How can a small protein grip a surface that mixes oily and polar chemistry? The site on this target, a calcium-binding protein from Gammaproteobacteria incertae sedis, was built largely of strands, with hydrophobic side chains lying among amides and near an acid. A binder had to cover the former without depriving the latter of partners.

The target sequence, possibly a single domain, was: MAAKFTAKYLDKLIEAATTDAYIESEQVSGFFSLIEDNLVVPFKTRVLGQLVTVTGIDITESDQIVAICTFGKTAQAIPVLDLPMSAPFPEGAEWVAAYRRWCGS

The starting binder, a nanobody, was: QVQLQESGGGLVQAGGSLRLSCAASGNTSSISSMGWYRQAPGKEREFVAGILFGVINYADSVKGRFTISRDNAKNTVYLQMNSLKPEDTAVYYCAALDRGSDFLYWGQGTQVTVSS

This is the structural model for those sequences.
């Protein structure tokens, strides 16, 4: 996915997501709250070339933010960082981009 | 709990062929889906071919030239790459999806270099 947002903008989002969070698990919870509040579901994306629908966002016991993806009768949790995002981008995609930058930096 | 090992990469002239293999090991009984992505230097990782819950998909850039297949008994996915072009030069990564888990597993990658 090509970058849609400036590093400066994403750094502001990172600061907002990690405000008053002093350890990594609190920081991940901050990102989860903002993604859950702002990322508009449902939206479609492709996994292994197949069009799937993202219907929700969750966080696991191991502090991994996951997308709930559906295809036919199957639902699967997939780490949000492994979820390719392409146009048209869902509203709130900037928070996933900020999370990706925080994890990859 | 699942490990993916790619093999079959190398140097080949344009117009040539290569066959990639990706063997899954470990706790493989719940692997529902496997496929291939690639990443050229300075570019984002892109989808190549995949089998998601039994449905085969190809990227437009490889349709008609690449064929994906899977041997479920061996937990191995193959990518037959024909009519190779310099644009196919990349590190090819295997990916697998576990039906009951939170993870998309990745292999370490195998280099494919297509020379003119």
């Amino acid at each position: 996915m090509a970058a849609k947002f400036t590093a400066k903008y994403l750094d502001k989002l990172i600061e907002a997501a990690t405000t008053d969070a002093y350890i990594e698990s609190e920081q991940v919870s901050g990102f989860f709250s903002l993604i859950e509040d702002n990322l508009v579901v449902p939206f479609k994306t492709r996994v292994l070339g197949q069009l799937v629908t993202v219907t929700g966002i969750d966080i696991t016991e191991s502090d991994q933010i996951v997308a709930i993806c559906t295809f036919g009768k199957t639902a699967q949790a997939i780490p949000v960082l492994d979820l390719p995002m392409s146009a048209p981008f869902p509203e709130g995609a900037e928070w996933v981009a900020a999370y990706r930058r925080w994890c990859g930096s | 709990q699942v490990q993916l090992q790619e093999s079959g990469g190398g140097l080949v002239q344009a117009g040539g062929s290569l066959r990639l293999s990706c063997a899954a090991s470990g706790n493989t009984s719940s692997i529902s889906s496997m496929g291939w992505y690639r990443q050229a230097p300075g570019k984002e990782r892109e989808f190549v071919a995949g089998i998601l819950f039994g449905v085969i998909n190809y990227a437009d850039s490889v349709k008609g030239r690449f064929t994906i297949s899977r041997d479920n008994a061996k937990n191995t996915v193959y990518l037959q790459m024909n009519s190779l072009k310099p644009e196919d030069t990349a590190v090819y990564y295997c990916a697998a999806l576990d039906r009951g888990s939170d993870f998309l597993y990745w292999g370490q990658g195998t280099q494919v270099t297509v020379s003119s």

All structures and outcomes here were computed, and none was tested in the laboratory. Numbering runs sequentially along each chain, not by an antibody convention. Each candidate was compared with the parent sequence, the best design up to that point. The first parent had no reliably modelled placement on the target.

## Candidate 1

Should D98S and G100R be made in CDR3, the prediction ran, recognition of the target would continue about unaltered. Removing an acid and adding a base still left the placement uncertain, and the parent stayed.

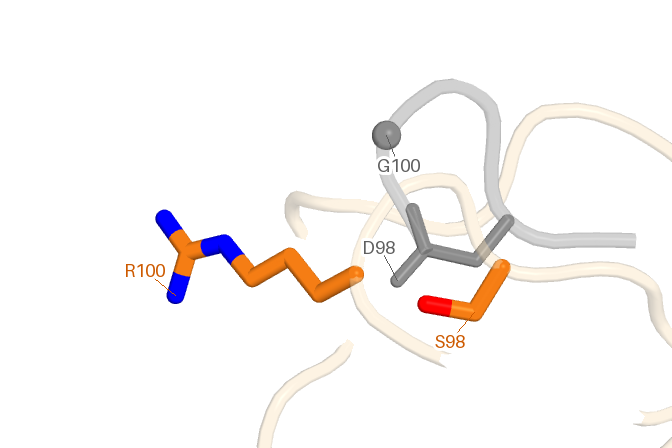
D98S and G100R, with old side chains gray and new ones orange; target residues, blue in these close-ups, are too distant to appear. Each close-up shows one of several predicted models, with close polar atoms joined by dashes; the discussion ignores those that don't recur across predictions.

## Candidate 2

Binding was assessed for S33Y in CDR1 with G50E in CDR2, and the variant was predicted to bind less strongly than the parent. Both replacements added bulk, but with neither design reliably placed, no contacts could explain the decline.

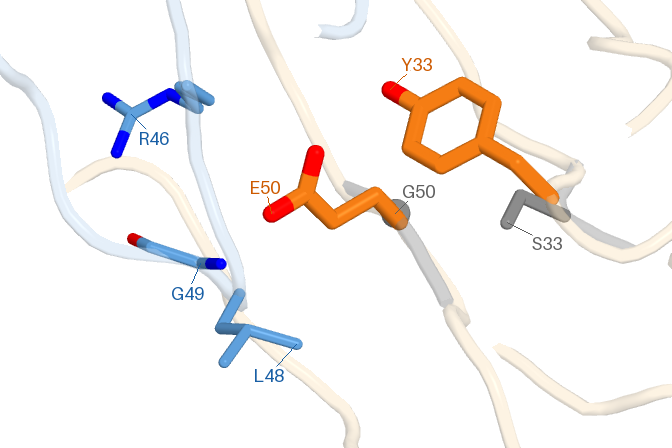
S33Y and G50E near target R46, L48 and G49, with the old binder laid onto the new pose.

## Candidate 3

With L52F in CDR2, predicted binding went up. A defined interface appeared, with the ring resting against target V47, L48, Q50, V52 and F71. A broad, flat phenylalanine probably covered this largely hydrophobic patch better than leucine could. This became the parent sequence.

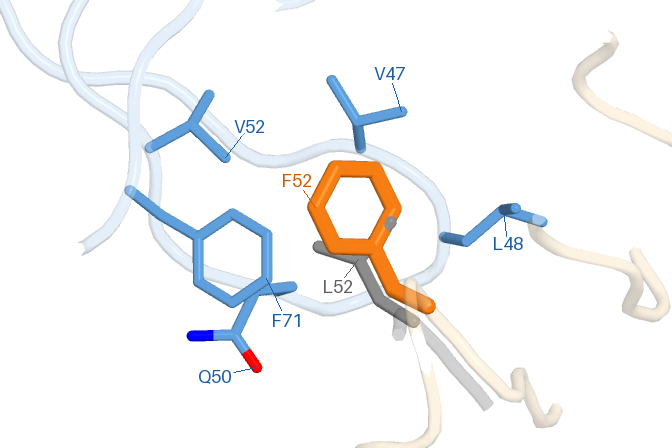
L52F among target V47, L48, Q50, V52 and F71.

## Candidate 4

The variant with F52V, R99T and D102I was set against the parent, and its predicted binding was inferior. The model no longer settled on a placement. Losing the ring was the likeliest cause, though binder D102 had also lain against target A77 and R99 had grazed target Q76.

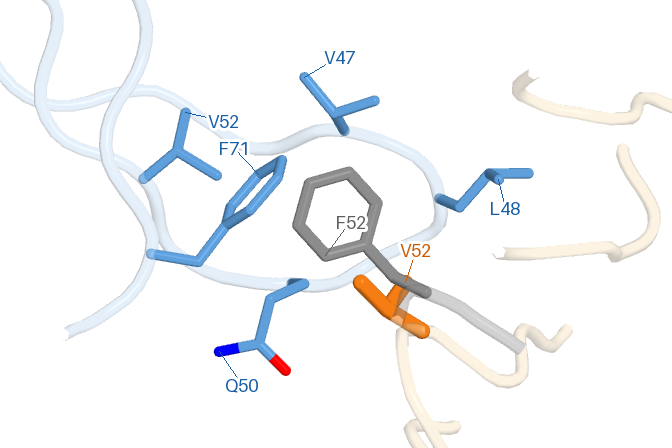
F52V beside target V47, L48, Q50, V52 and F71.

## Candidate 5

Together, M34L, G35W and L97S greatly reduced predicted affinity. Binder L97 had rested on target Q76 and I78, while M34 and G35 had brushed target L48; now the arrangement was uncertain. Serine may have removed useful hydrophobic surface, or tryptophan may have crowded the fold.

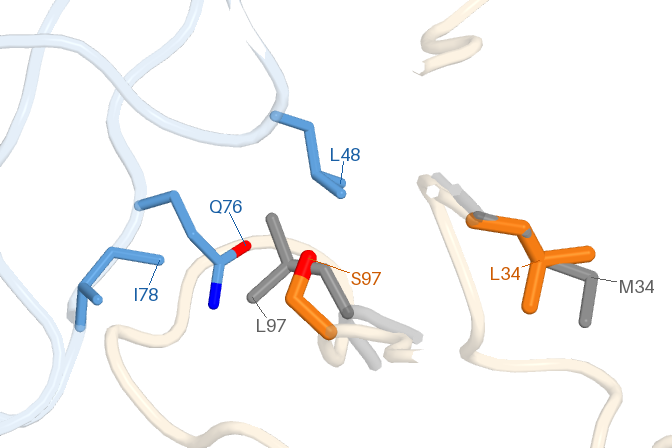
L97S and M34L near target L48, Q76 and I78, with the variant laid onto the earlier pose.

## Candidate 6

Against the parent, the variant with V55Y, F103I and L104V lost on predicted affinity. In the parent, V55 had skimmed target Q50 and F71, F103 had met target Q64, and L104 had met target D82. The variant had no dependable placement, and the three effects could not be separated.

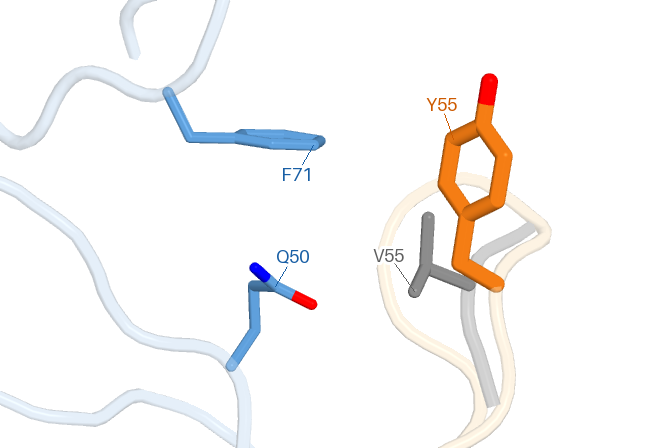
V55Y near target Q50 and F71, with the variant laid onto the earlier pose.

## Candidate 7

Should D102P and L104M be made, recognition was expected to improve. Proline kept the contact with target A77 and added T60. Methionine stayed against target D82 and also reached L48, while binder L97 moved from target Q76 to L48. Proline may have stiffened CDR3 while the flexible methionine extended its hydrophobic cover. Both were carried forward.

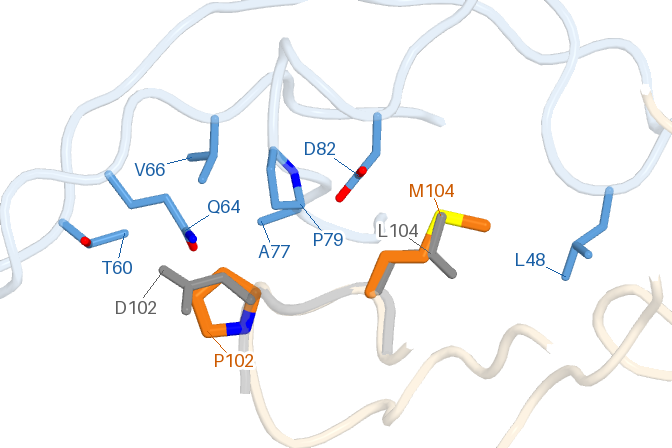
D102P and L104M with target L48, T60, Q64, V66, A77, P79 and D82.

## Candidate 8

When G50T, F52Y and D98N were assessed together, the variant was predicted to bind far less strongly, and its placement became uncertain. Threonine added bulk where glycine had grazed target L48, and tyrosine brought a hydroxyl to the ring's oily patch. Binder D98 had also made a backbone hydrogen bond to target Q76. Any of the three could have been responsible.

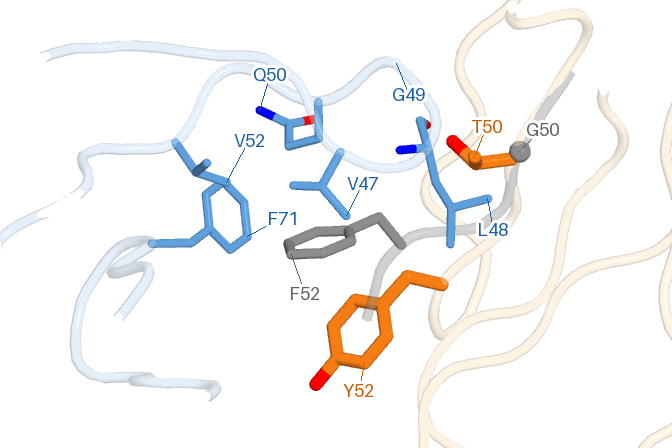
F52Y and G50T near target V47, L48, G49, Q50, V52 and F71, with the variant laid onto the earlier pose.

## Candidate 9

With L97A, P102W and M104R, predicted binding went sharply down. Tryptophan added a contact with target V66, and arginine formed a salt bridge and a hydrogen bond with target D82. But positions 97 and 104 both let go of target L48, 97 also left I78, and binder S101 lost its backbone hydrogen bond to target Q76. The new contacts apparently could not repay those losses.

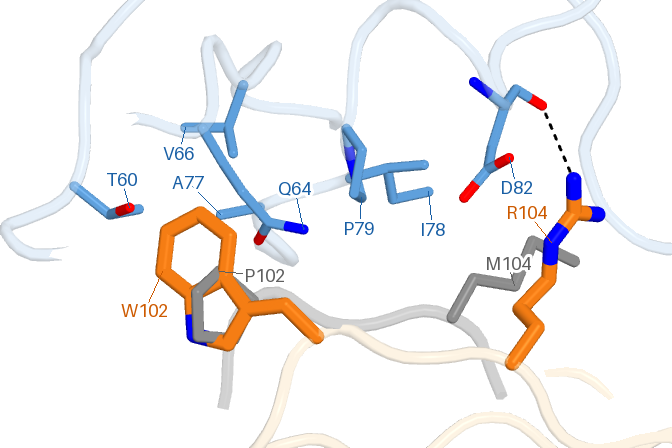
P102W and M104R with target T60, Q64, V66, A77, I78, P79 and D82.

## Candidate 10

Set against the parent, the variant with G50Y and F103T showed far inferior predicted binding. Binder G50 had lain just within reach of target L48, and F103 against target Q64; the variant could not be placed reliably. Every candidate that enlarged G50 had declined, hinting at little room there, though each carried other replacements.

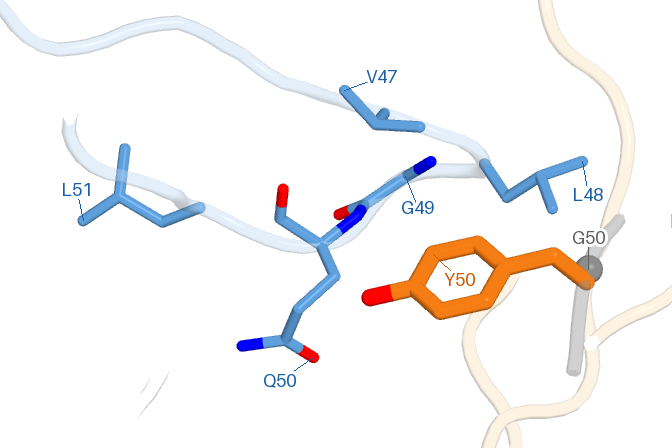
G50Y near target V47, L48, G49, Q50 and L51, with the variant laid onto the earlier pose.

## Candidate 11

The replacements R99S, S101R and F103T enhanced predicted affinity. Position 99 still grazed target Q76, and 101 kept its backbone hydrogen bond to it. Threonine gave up target Q64 for light contact with A77 and P79. These contacts did not explain the gain, but F103T was evidently tolerable here, which cast suspicion back on G50Y. All three entered the parent sequence.

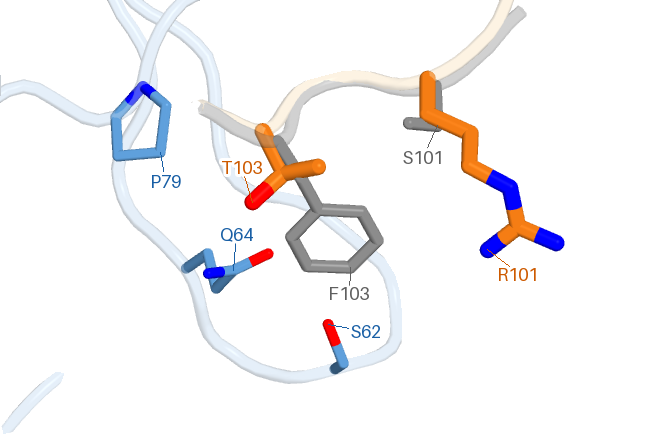
F103T and S101R near target S62, Q64 and P79.

## Candidate 12

Against this parent, the variant with S99N and T103W lost on predicted affinity. Asparagine only brushed target A75 and Q76, while tryptophan restored contact with Q64. Meanwhile, binder R101 lost its hydrogen bond to target Q76, P102 left target T60, and M104 left target L48. The added bulk may have displaced the loop.

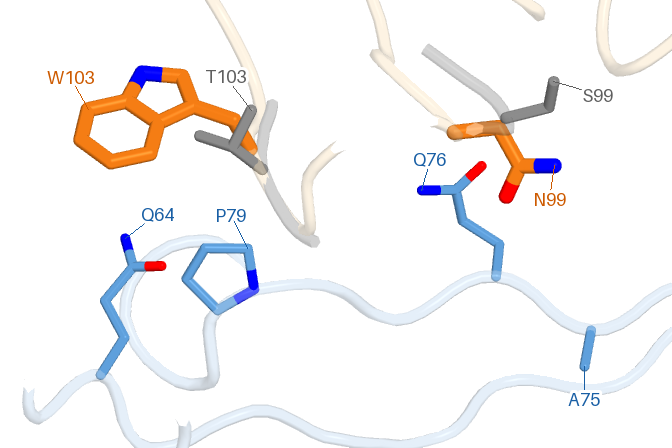
T103W and S99N with target Q64, A75, Q76 and P79.

## Candidate 13

Should F52W and F53I be made, recognition was expected to deteriorate greatly. Isoleucine kept the contact with target T74. Tryptophan held most of the old patch and reached T74, but lost L48. Binder L97 also left L48, and although S32, L97 and S99 gained contacts with target Q76, D98 and R101 lost their backbone hydrogen bonds to it. The larger ring perhaps seated the binder differently, though it was not tested alone.

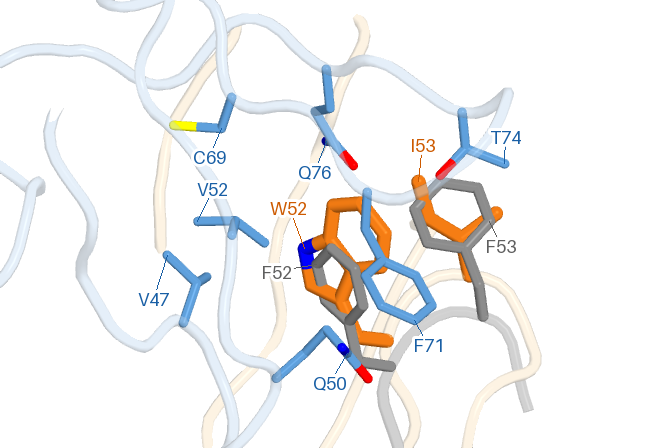
F52W and F53I with target V47, Q50, V52, C69, F71, T74 and Q76.

## Candidate 14

Assessed alone, A95R was predicted to bind more strongly than the parent. Alanine had scarcely reached target L48; arginine laid its hydrocarbon stem against it and formed a salt bridge with target D82, plausibly serving both chemistries at once.

The surrounding contacts adjusted too. Binder S99 took over from D98 in making a backbone hydrogen bond to target Q76, and P102 gained one to Q64 and contact with P79. Binder F53 left target T74, and L97 loosened from L48. A95R was carried forward.

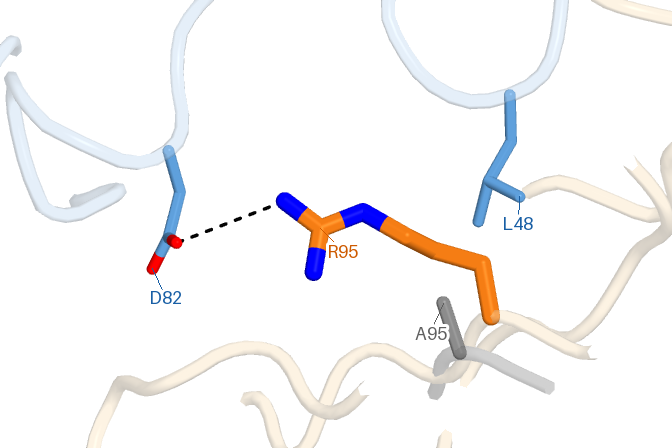
A95R with target L48 and D82.

## Candidate 15

With M34V and P102S, predicted binding went down steeply, and the binder shifted on the target. Position 34 lost its slight contact with target L48, position 102 lost Q64, A77 and P79, and binder M104 lost a backbone hydrogen bond to target D82. Serine may have been too small and polar, although M34V could have contributed.

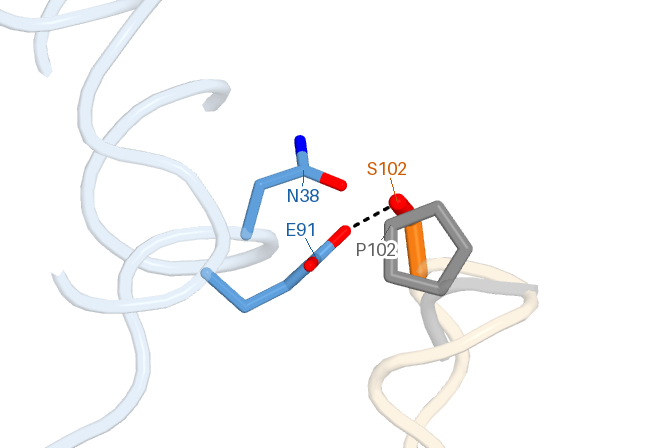
P102S near target N38 and E91, with the old binder laid onto the new pose.

## Candidate 16

The P102V variant was set against the parent, and its predicted binding was about indistinguishable. Valine kept the contacts with target Q64, A77 and P79 and added I78. Binder S99 gained a hydrogen bond to target Q76, while M104 lost its own to D82. Compact nonpolar shape therefore seemed to matter more than proline's rigidity. The parent stayed.

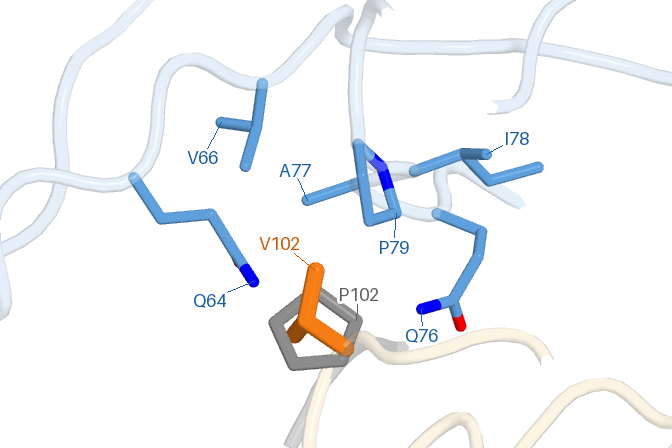
P102V with target Q64, V66, Q76, A77, I78 and P79.

## Candidate 17

The L97N replacement greatly reduced predicted affinity. Leucine had only grazed target L48 and Q76, and asparagine grazed Q76 and I78. Binder F52 gained target I78, but P102 lost P79 and M104 lost its hydrogen bond to D82. Leucine may have supported the loop as hydrophobic filling, which would also fit the declines involving serine and alanine here.

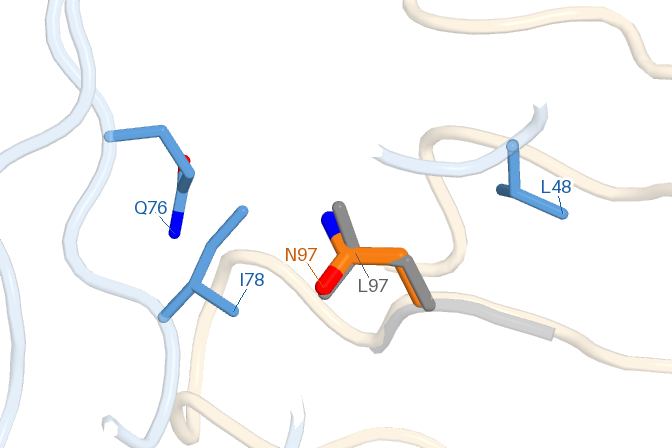
L97N near target L48, Q76 and I78.

## What the target asked of a binder

The best design was candidate 14, carrying L52F, A95R, R99S, S101R, D102P, F103T and L104M. It was predicted to bind far better than the start, with a confidently modelled interface.

Its sequence was: QVQLQESGGGLVQAGGSLRLSCAASGNTSSISSMGWYRQAPGKEREFVAGIFFGVINYADSVKGRFTISRDNAKNTVYLQMNSLKPEDTAVYYCRALDSGRPTMYWGQGTQVTVSS

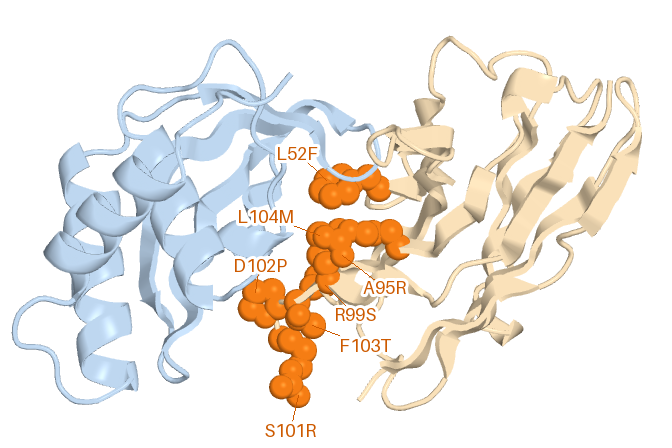
The final complex, with the target pale blue, the binder pale orange and side chains that differ from the start as orange spheres.

The predictions favored surrounding target L48 with binder F52, R95, M104 and the framework residues Y37 and F47, with Y37 also hydrogen bonding to its backbone. They favored phenylalanine at 52 for the hydrophobic patch, and arginine at 95 to pair with target D82. Next to these, binder F53 rested on target F71 and Q76, and N57 hydrogen bonded to target Q50.

In CDR3, they favored leucine at 97, compact proline or valine at 102, and methionine at 104, with backbone hydrogen bonds to target Q64, Q76 and D82. Small polar residues at 99 and 103 were also preferred, though only tested in combinations.

The clearest thing to avoid was a polar replacement for L97. Less certainly, the predictions argued against enlarging G50, replacing F52, putting serine or tryptophan at 102, or gaining contacts elsewhere at the cost of covering target L48.